An aspartate flanked by a histidine and an arginine, on a strand of the Mycolicibacterium alcohol dehydrogenase GroES-like domain-containing protein, marked the site addressed by this antibody Fv. Every structure and effect on binding described here came from computation, and none from experiment.

Target sequence: MSEVKPTLPAQLCAGDRIHLAPLTRYALTETTREQRVAACEGPVEVIGHDRDGSRIVLRTAVFDVAVPSTVEVGRVIG

Starting Fv: VH: EVQLLESGGGLVQPGGSLRLSCAASGFTFSEYNMNWVRQAPGKGLEWVSSIEPYRGTAYYADSLKGRFTISRDNSKNTLYLQMNSLRAEDTAVYYCARQENTRFAIWGQGTLVTVSS VL: QSVLTQPPSASGTPGQRVTISCTGTSSDIGRRQRFSWYQQLPGTAPKLLIYGNNKRPSGVPNRFSGSKSGTSASLAISGLRSEDFADYYCGTRERRSNTYVFGGGTRLEIK

Folding the sequences together gives this model.
Amino acid sequence: MSEVKPTLPAQLCAGDRIHLAPLTRYALTETTREQRVAACEGPVEVIGHDRDGSRIVLRTAVFDVAVPSTVEVGRVIG
Amino acid sequence: EVQLLESGGGLVQPGGSLRLSCAASGFTFSEYNMNWVRQAPGKGLEWVSSIEPYRGTAYYADSLKGRFTISRDNSKNTLYLQMNSLRAEDTAVYYCARQENTRFAIWGQGTLVTVSS
Amino acid sequence: QSVLTQPPSASGTPGQRVTISCTGTSSDIGRRQRFSWYQQLPGTAPKLLIYGNNKRPSGVPNRFSGSKSGTSASLAISGLRSEDFADYYCGTRERRSNTYVFGGGTRLEIK
């Protein structure tokens, strides 16, 4: 069974897998129903991150989010 | 004040090796993506490599074919570029740049590498 | 492969407006493509002029402006001055590879 490690957004790297659905409120663009379903179906791959002031933009395989730098993200390990 | 200072450039023969350094000050170095960008004499800017702050994931321009290695030492606030198997086309001024989002807002003054027999 | 094409030169007269184009190959890796522009005065390191397609960092005069349409970016310089003689580069992050690409550069001459 995979473990979930709370991880600060700036510590995420390309290839990491995360629970994206809880971050939907931070989406940079209007999400589609298909995107929201995909975010709930399982872990989503992080493409990369960019620091933008007090927020970290996470680029993902499903949709991009701008997460406050202090908000932990569920990183799936294993 | 945020500063980046490159060093380690010089004259080297083809096939040789050289390590560039970039000393950073005035900011929390360990929190930023850092980059090398080069410029051959009379030519345009060419991105070389970047390294992420926490786990050190590195990215390289395809043209380098594994000859260069970017690294960082956060305890010394220093970025490095190890260059091996140098070729004449690697002759350039090498700039260190701090990344902010997808842009390079802070640049060093550059260090010249000349590869010549 | 080169992704960003700029004209090699541009020119204008003092007080006029010039635009410099930067054209990329079509990409559908999302609508988050962000272009930056850099000014390089003779003998100096590059300096950021425009980021996020159209934003100016503190200290850059408002006569420099940027825009984006599709895969093309433009830098506009109004009220041209002799000190605007420089090379200008666009740049962008390649989203999938996390690599970066610059345009070939445009030398702006003030006649």

Binder residues are labeled HC (heavy chain) or LC (light chain), and numbering runs sequentially along each chain.

The first variant combined HC Q99H and LC R96G. The glutamine had only grazed target D50, while the arginine rested against target I47. Modeling suggested that the binder gained affinity, and this became the parent sequence. HC H99 hydrogen-bonded to target D50, and the glycine gave up most of the contact with target I47. The new bond may have outweighed that loss, but neither substitution was tested alone.

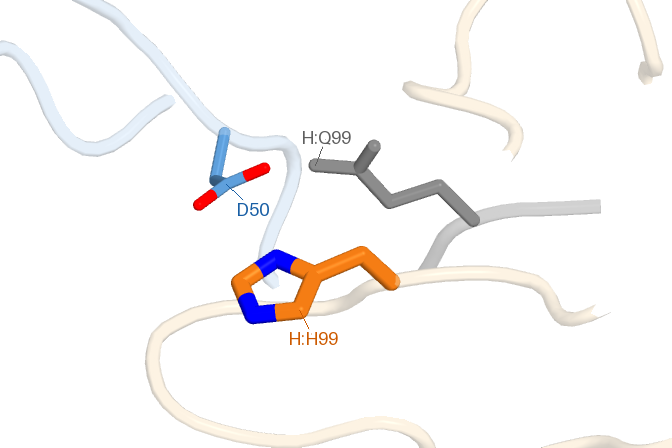
HC Q99H beside target D50, with the old side chain gray, the new one orange and the target blue. Only one of the repeated predictions is pictured each time, with dashes for its possible hydrogen bonds; only those that persist from model to model count as bonds in the text.

HC N33L and HC E100G came next. The asparagine had hydrogen-bonded to target D50 and the target H49 backbone, and the glutamate had brushed target R51. Honestly, the prediction looked like a long step backward, and the pair was dropped. No reliable binding geometry emerged. Leucine cannot make side-chain hydrogen bonds, and glycine may have loosened CDR-H3.

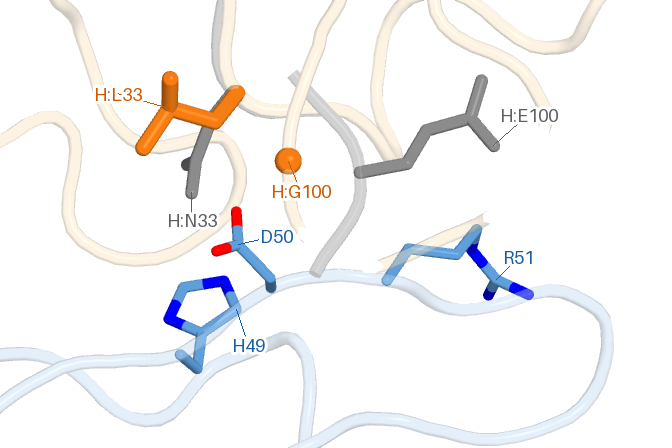
HC N33L and E100G overlaid on the parent pose, with target H49, D50 and R51.

HC Y54D replaced a ring lying against target A10 and Q11, while HC E100P altered the position near target R51. With both made, the binder was expected to grip far more loosely than the parent sequence, which was kept. The complex could not be placed with confidence. Lost aromatic packing or a proline-constrained loop could each have been responsible.

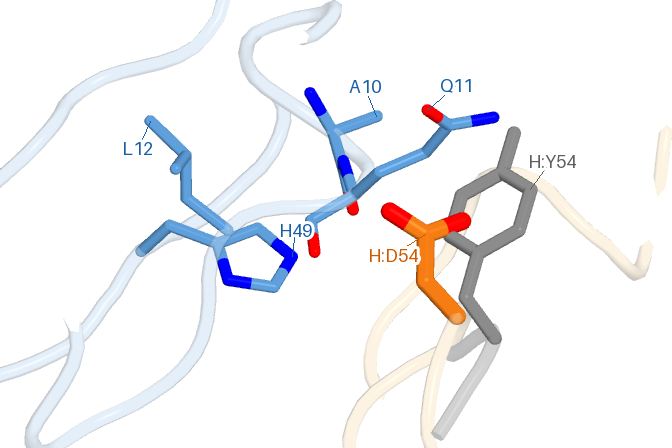
HC Y54D overlaid on the parent pose, with target A10, Q11, L12 and H49.

HC H99E, HC T102S and LC R34L were introduced together. The histidine had bonded to target D50, the threonine had scarcely reached it, and the arginine had no stable partner. Modeling pointed to higher affinity, so all three were carried forward. HC E99 formed a salt bridge with target R59, and HC S102 hydrogen-bonded to that arginine and, through its backbone, to target D50. These gains plausibly offset placing a glutamate near target D50. LC L34 only skimmed target T29.

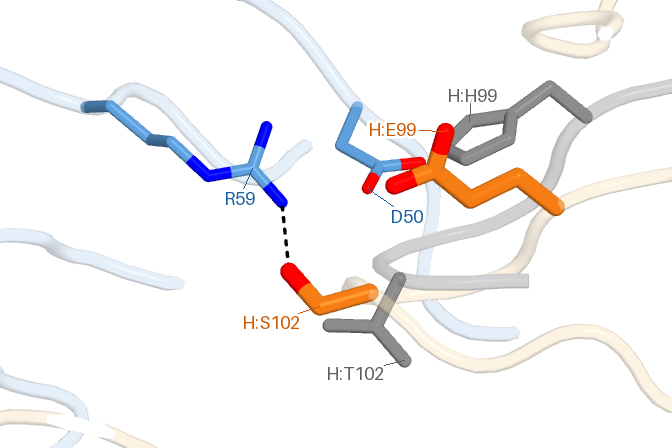
HC H99E and T102S with target D50 and R59.

HC E52V changed a CDR-H2 residue that sat against target G48 and H49 and bonded to the latter's backbone. The mutant looked much worse in the prediction and was discarded. It had no dependable pose. Valine is shorter and nonpolar, so it probably left that backbone group without a partner.

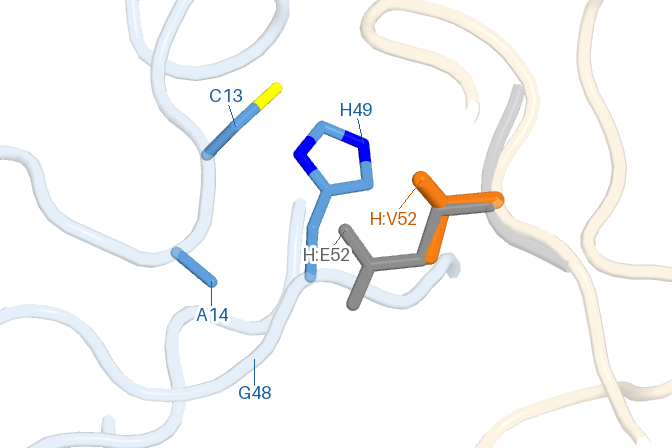
HC E52V overlaid on the parent pose, with target C13, A14, G48 and H49.

HC N33Y enlarged the CDR-H1 residue that bonded to the target H49 backbone and leaned on target D50. The predicted grip was far looser, and the asparagine stayed. No convincing complex formed, perhaps because a ring could not fit so close to the strand.

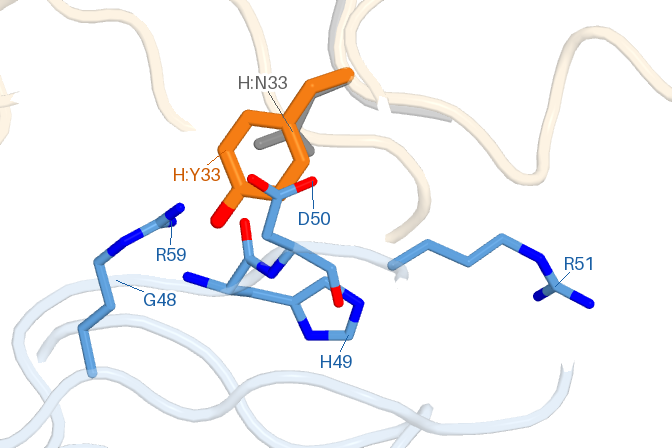
HC N33Y overlaid on the parent pose, with target G48 through R51 and R59.

HC Y59F removed the hydroxyl from a tyrosine bonded to the target I47 backbone. Modeling suggested that the binder retained about the same affinity, and the parent sequence was left alone. The phenylalanine lightly touched target A14 and I47, while LC N98 picked up a bond to the target I47 backbone, which may have compensated.

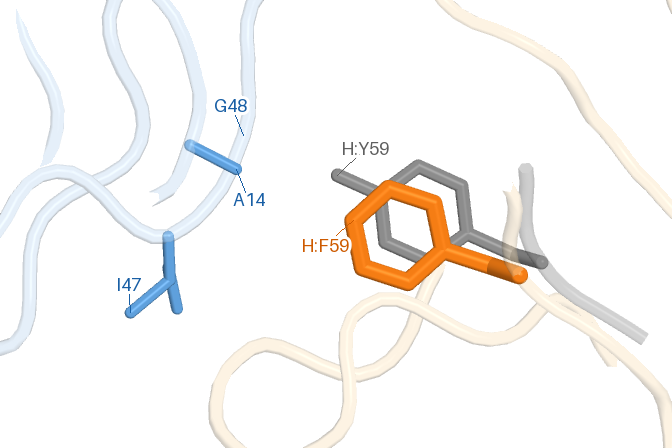
HC Y59F with target A14, I47 and G48.

HC R55L and HC T57F made CDR-H2 more hydrophobic. The arginine had contacted target C13 and formed a salt bridge with target D16, though near target R75, and the threonine had grazed target A14. Frankly, the computed result was a large setback, and neither was kept. The binding mode was unresolved, leaving lost polar contact and added bulk as possible causes.

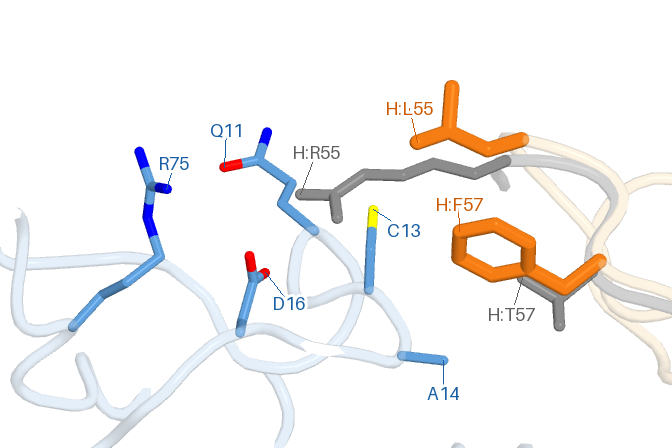
HC R55L and T57F with target C13, A14, D16 and R75.

HC N33Q lengthened the amide beside target H49 and D50, and HC E100D shortened an acid near target D52. Once both were made, the binder was predicted to hold much more weakly, and the variant was set aside. No trustworthy pose was found. Both substitutions preserved the functional group, which suggested that reach mattered at one or both positions.

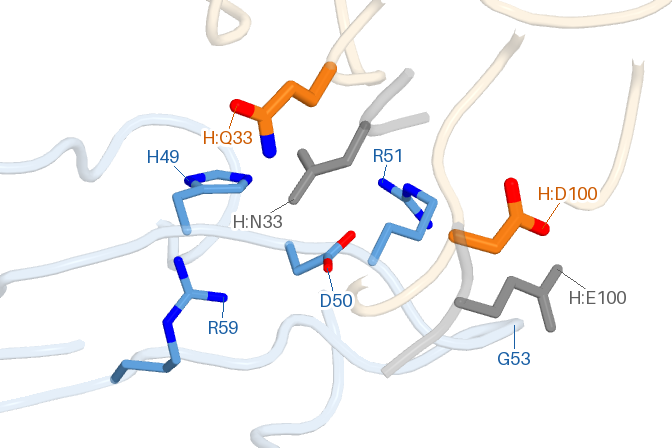
HC N33Q and E100D with target H49, D50, R51, G53 and R59.

HC R103Y replaced the CDR-H3 arginine that formed a salt bridge with target D52. Modeling indicated a large loss of affinity, so the arginine remained. The tyrosine found no lasting contact, and HC E52 and HC Y59 lost their bonds to the target backbone. Although a few contacts appeared elsewhere, the charge pair had probably helped seat the heavy chain.

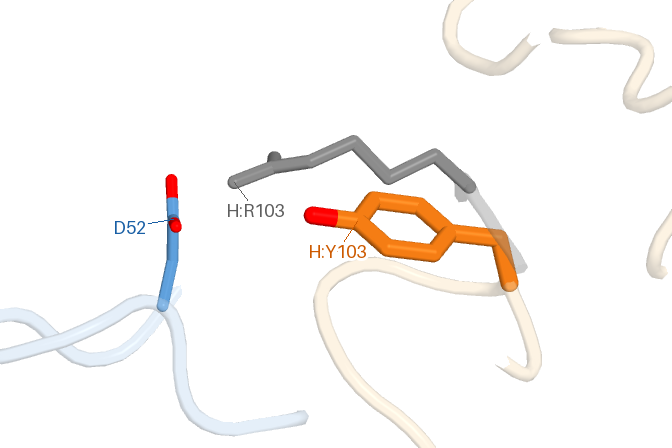
HC R103Y with target D52.

LC L34N and LC R93D followed. The leucine had skimmed target T29, and the arginine had lain against target R59 despite their shared charge. This mutant looked like a major step backward in the modeling and was not adopted. An acid might have seemed the natural partner for target R59, but there was no reliable structure to explain the result.

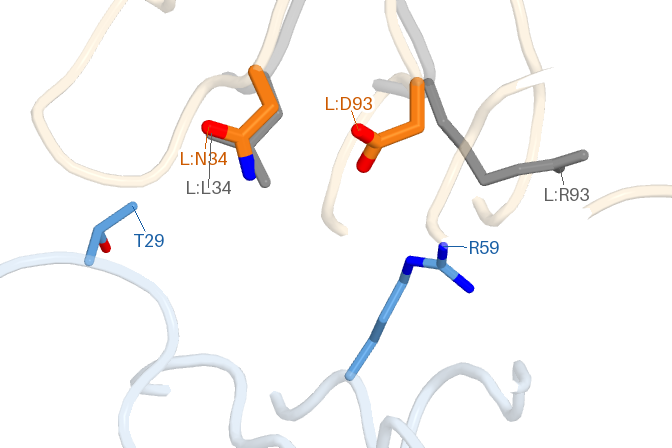
LC L34N and R93D overlaid on the parent pose, with target T29 and R59.

LC R32S trimmed a CDR-L1 arginine that had made only glancing contact with target T29 and Q35. The binder was then expected to grip more tightly, and serine entered the parent sequence. It hardly touched target T29 itself, but LC L34 settled against that residue, LC R93 formed a salt bridge with target D64, and the HC E31 backbone bonded to target R51. Some CDR-H2 packing was lost. Removing a bulky, little-used charge may have let its neighbors fit better.

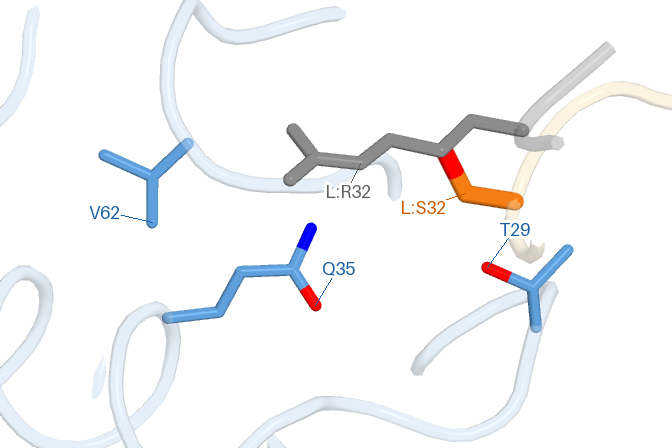
LC R32S with target T29, Q35 and V62.

HC Y59I, HC N101D and LC G96P were tried together. By then the tyrosine and glycine were only marginally in contact, around target I47. The asparagine lay against target L28, D52 and V57, bonded through its backbone to target D50 and R51, and also bonded to target D52. Modeling suggested a steep fall in affinity, and none was retained. HC D101 lost the bonds to target R51 and D52 and put a negative charge beside the latter. Repulsion was a likely contributor, though the other substitutions could not be excluded.

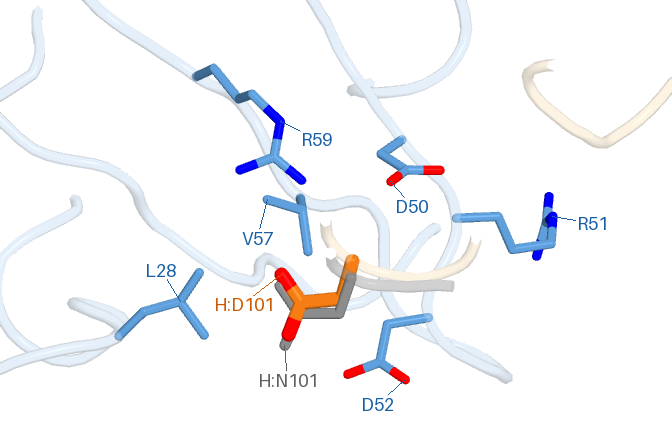
HC N101D with target L28, D50, R51, D52 and V57.

HC T57D and LC Q33S changed two residues without persistent target contacts. Honestly, the mutant looked like an improvement in predicted binding, and both were carried forward. HC D57 brushed target C13 and A14, while LC S33 remained unengaged. Nearby, HC R55 traded its salt bridge with target D16 for a bond to the target A14 backbone. These contacts did not clearly explain the gain.

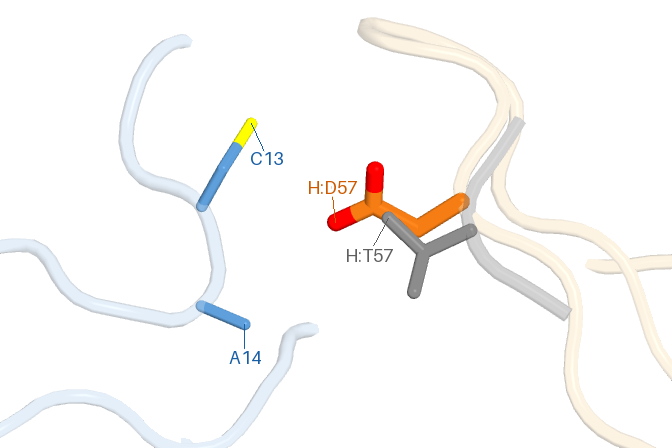
HC T57D with target C13 and A14.

HC E99Q and HC S102T altered two CDR-H3 residues that each engaged target D50 and R59. With these in place, the computed grip was far looser, and the parent sequence stood. The glutamine bonded to target D50 but could not form the salt bridge to target R59, and the threonine made no steady contact. Relieving the repulsion between acids apparently did not repay losing both links to that arginine.

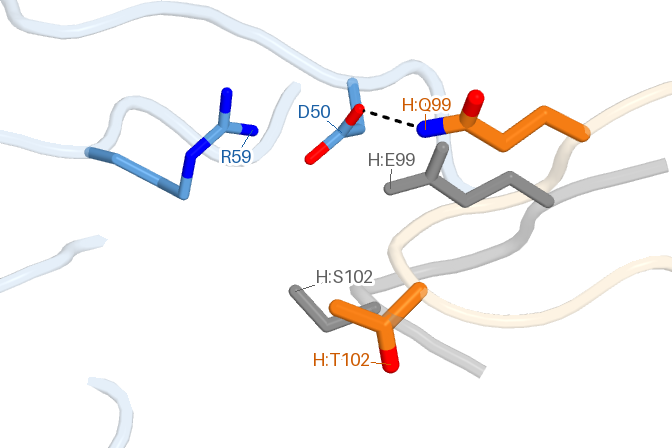
HC E99Q and S102T with target D50 and R59.

HC E31D was paired with HC N33Q. The glutamate had held target R51 through packing, a salt bridge and a backbone bond, and the asparagine had contacted target D50 and the target H49 backbone. Modeled affinity dropped sharply, and the pair was rejected. HC D31 kept the salt bridge but lost the backbone bond, while HC Q33 bonded to target D50 instead of target H49. Altered side-chain lengths may have shifted CDR-H1 along the strand.

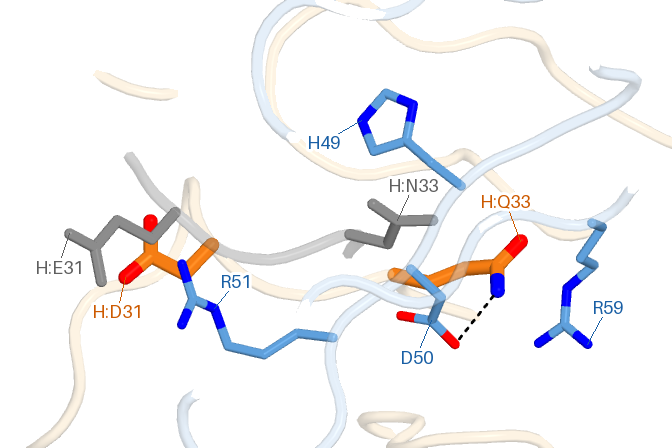
HC N33Q and E31D with target H49, D50, R51 and R59.

LC R31T was combined with LC R93D. The first arginine had no regular partner, whereas the second lay against target R59 and paired with target D64. The prediction looked far worse, and the parent sequence was unchanged. No credible pose emerged, but an aspartate would have forfeited the salt bridge and might have repelled target D64. Both variants containing LC R93D fared badly, one before that bridge had formed, so the bridge was unlikely to be the whole explanation.

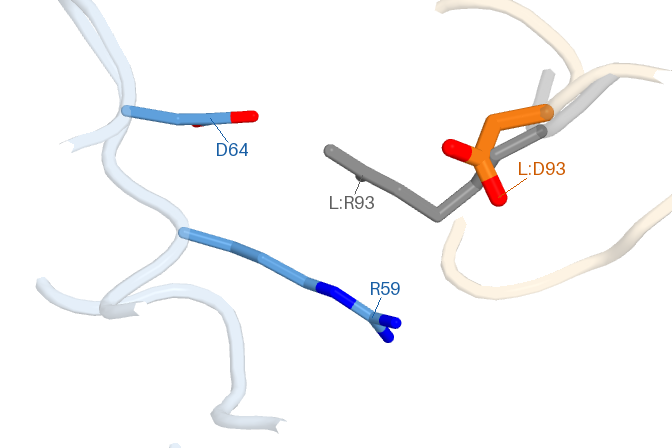
LC R93D overlaid on the parent pose, with target R59 and D64.

The best design overall carried HC T57D, Q99E and T102S with LC R32S, Q33S, R34L and R96G. It was predicted to bind far better than the starting Fv, with a confidently modeled interface.

Final Fv: VH: EVQLLESGGGLVQPGGSLRLSCAASGFTFSEYNMNWVRQAPGKGLEWVSSIEPYRGDAYYADSLKGRFTISRDNSKNTLYLQMNSLRAEDTAVYYCAREENSRFAIWGQGTLVTVSS VL: QSVLTQPPSASGTPGQRVTISCTGTSSDIGRSSLFSWYQQLPGTAPKLLIYGNNKRPSGVPNRFSGSKSGTSASLAISGLRSEDFADYYCGTRERGSNTYVFGGGTRLEIK

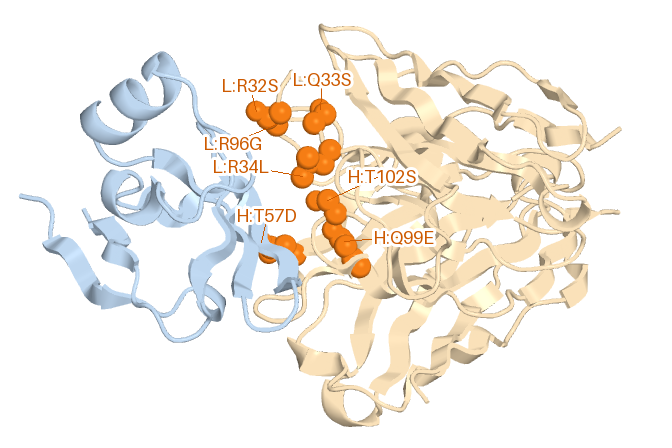
The final complex, with the target pale blue, the binder pale orange and side chains that differ from the start as orange spheres.

The predictions favored a polar, closely fitted surface along target I47 to D52 and around target R59. In CDR-H3, that meant an acid at HC 99 and a small hydroxyl residue at HC 102 for target R59, with a neutral amide at HC 101 and an arginine at HC 103 for target D52. HC N33 and HC E52 held the target H49 backbone, HC E31 held target R51, and LC R93 paired with target D64. Serine was preferred to arginine at LC 32, and the HC Y59 hydroxyl appeared dispensable.

Single substitutions argued against tyrosine at HC 33 or HC 103 and valine at HC 52. Combined ones cautioned, less specifically, against leucine or glutamine at HC 33, an acid at HC 101 or LC 93, and replacing HC Y54, HC R55 or HC E100. Near the target strand, even conservative pairs of substitutions were predicted to be costly, so side-chain length appeared to matter alongside charge.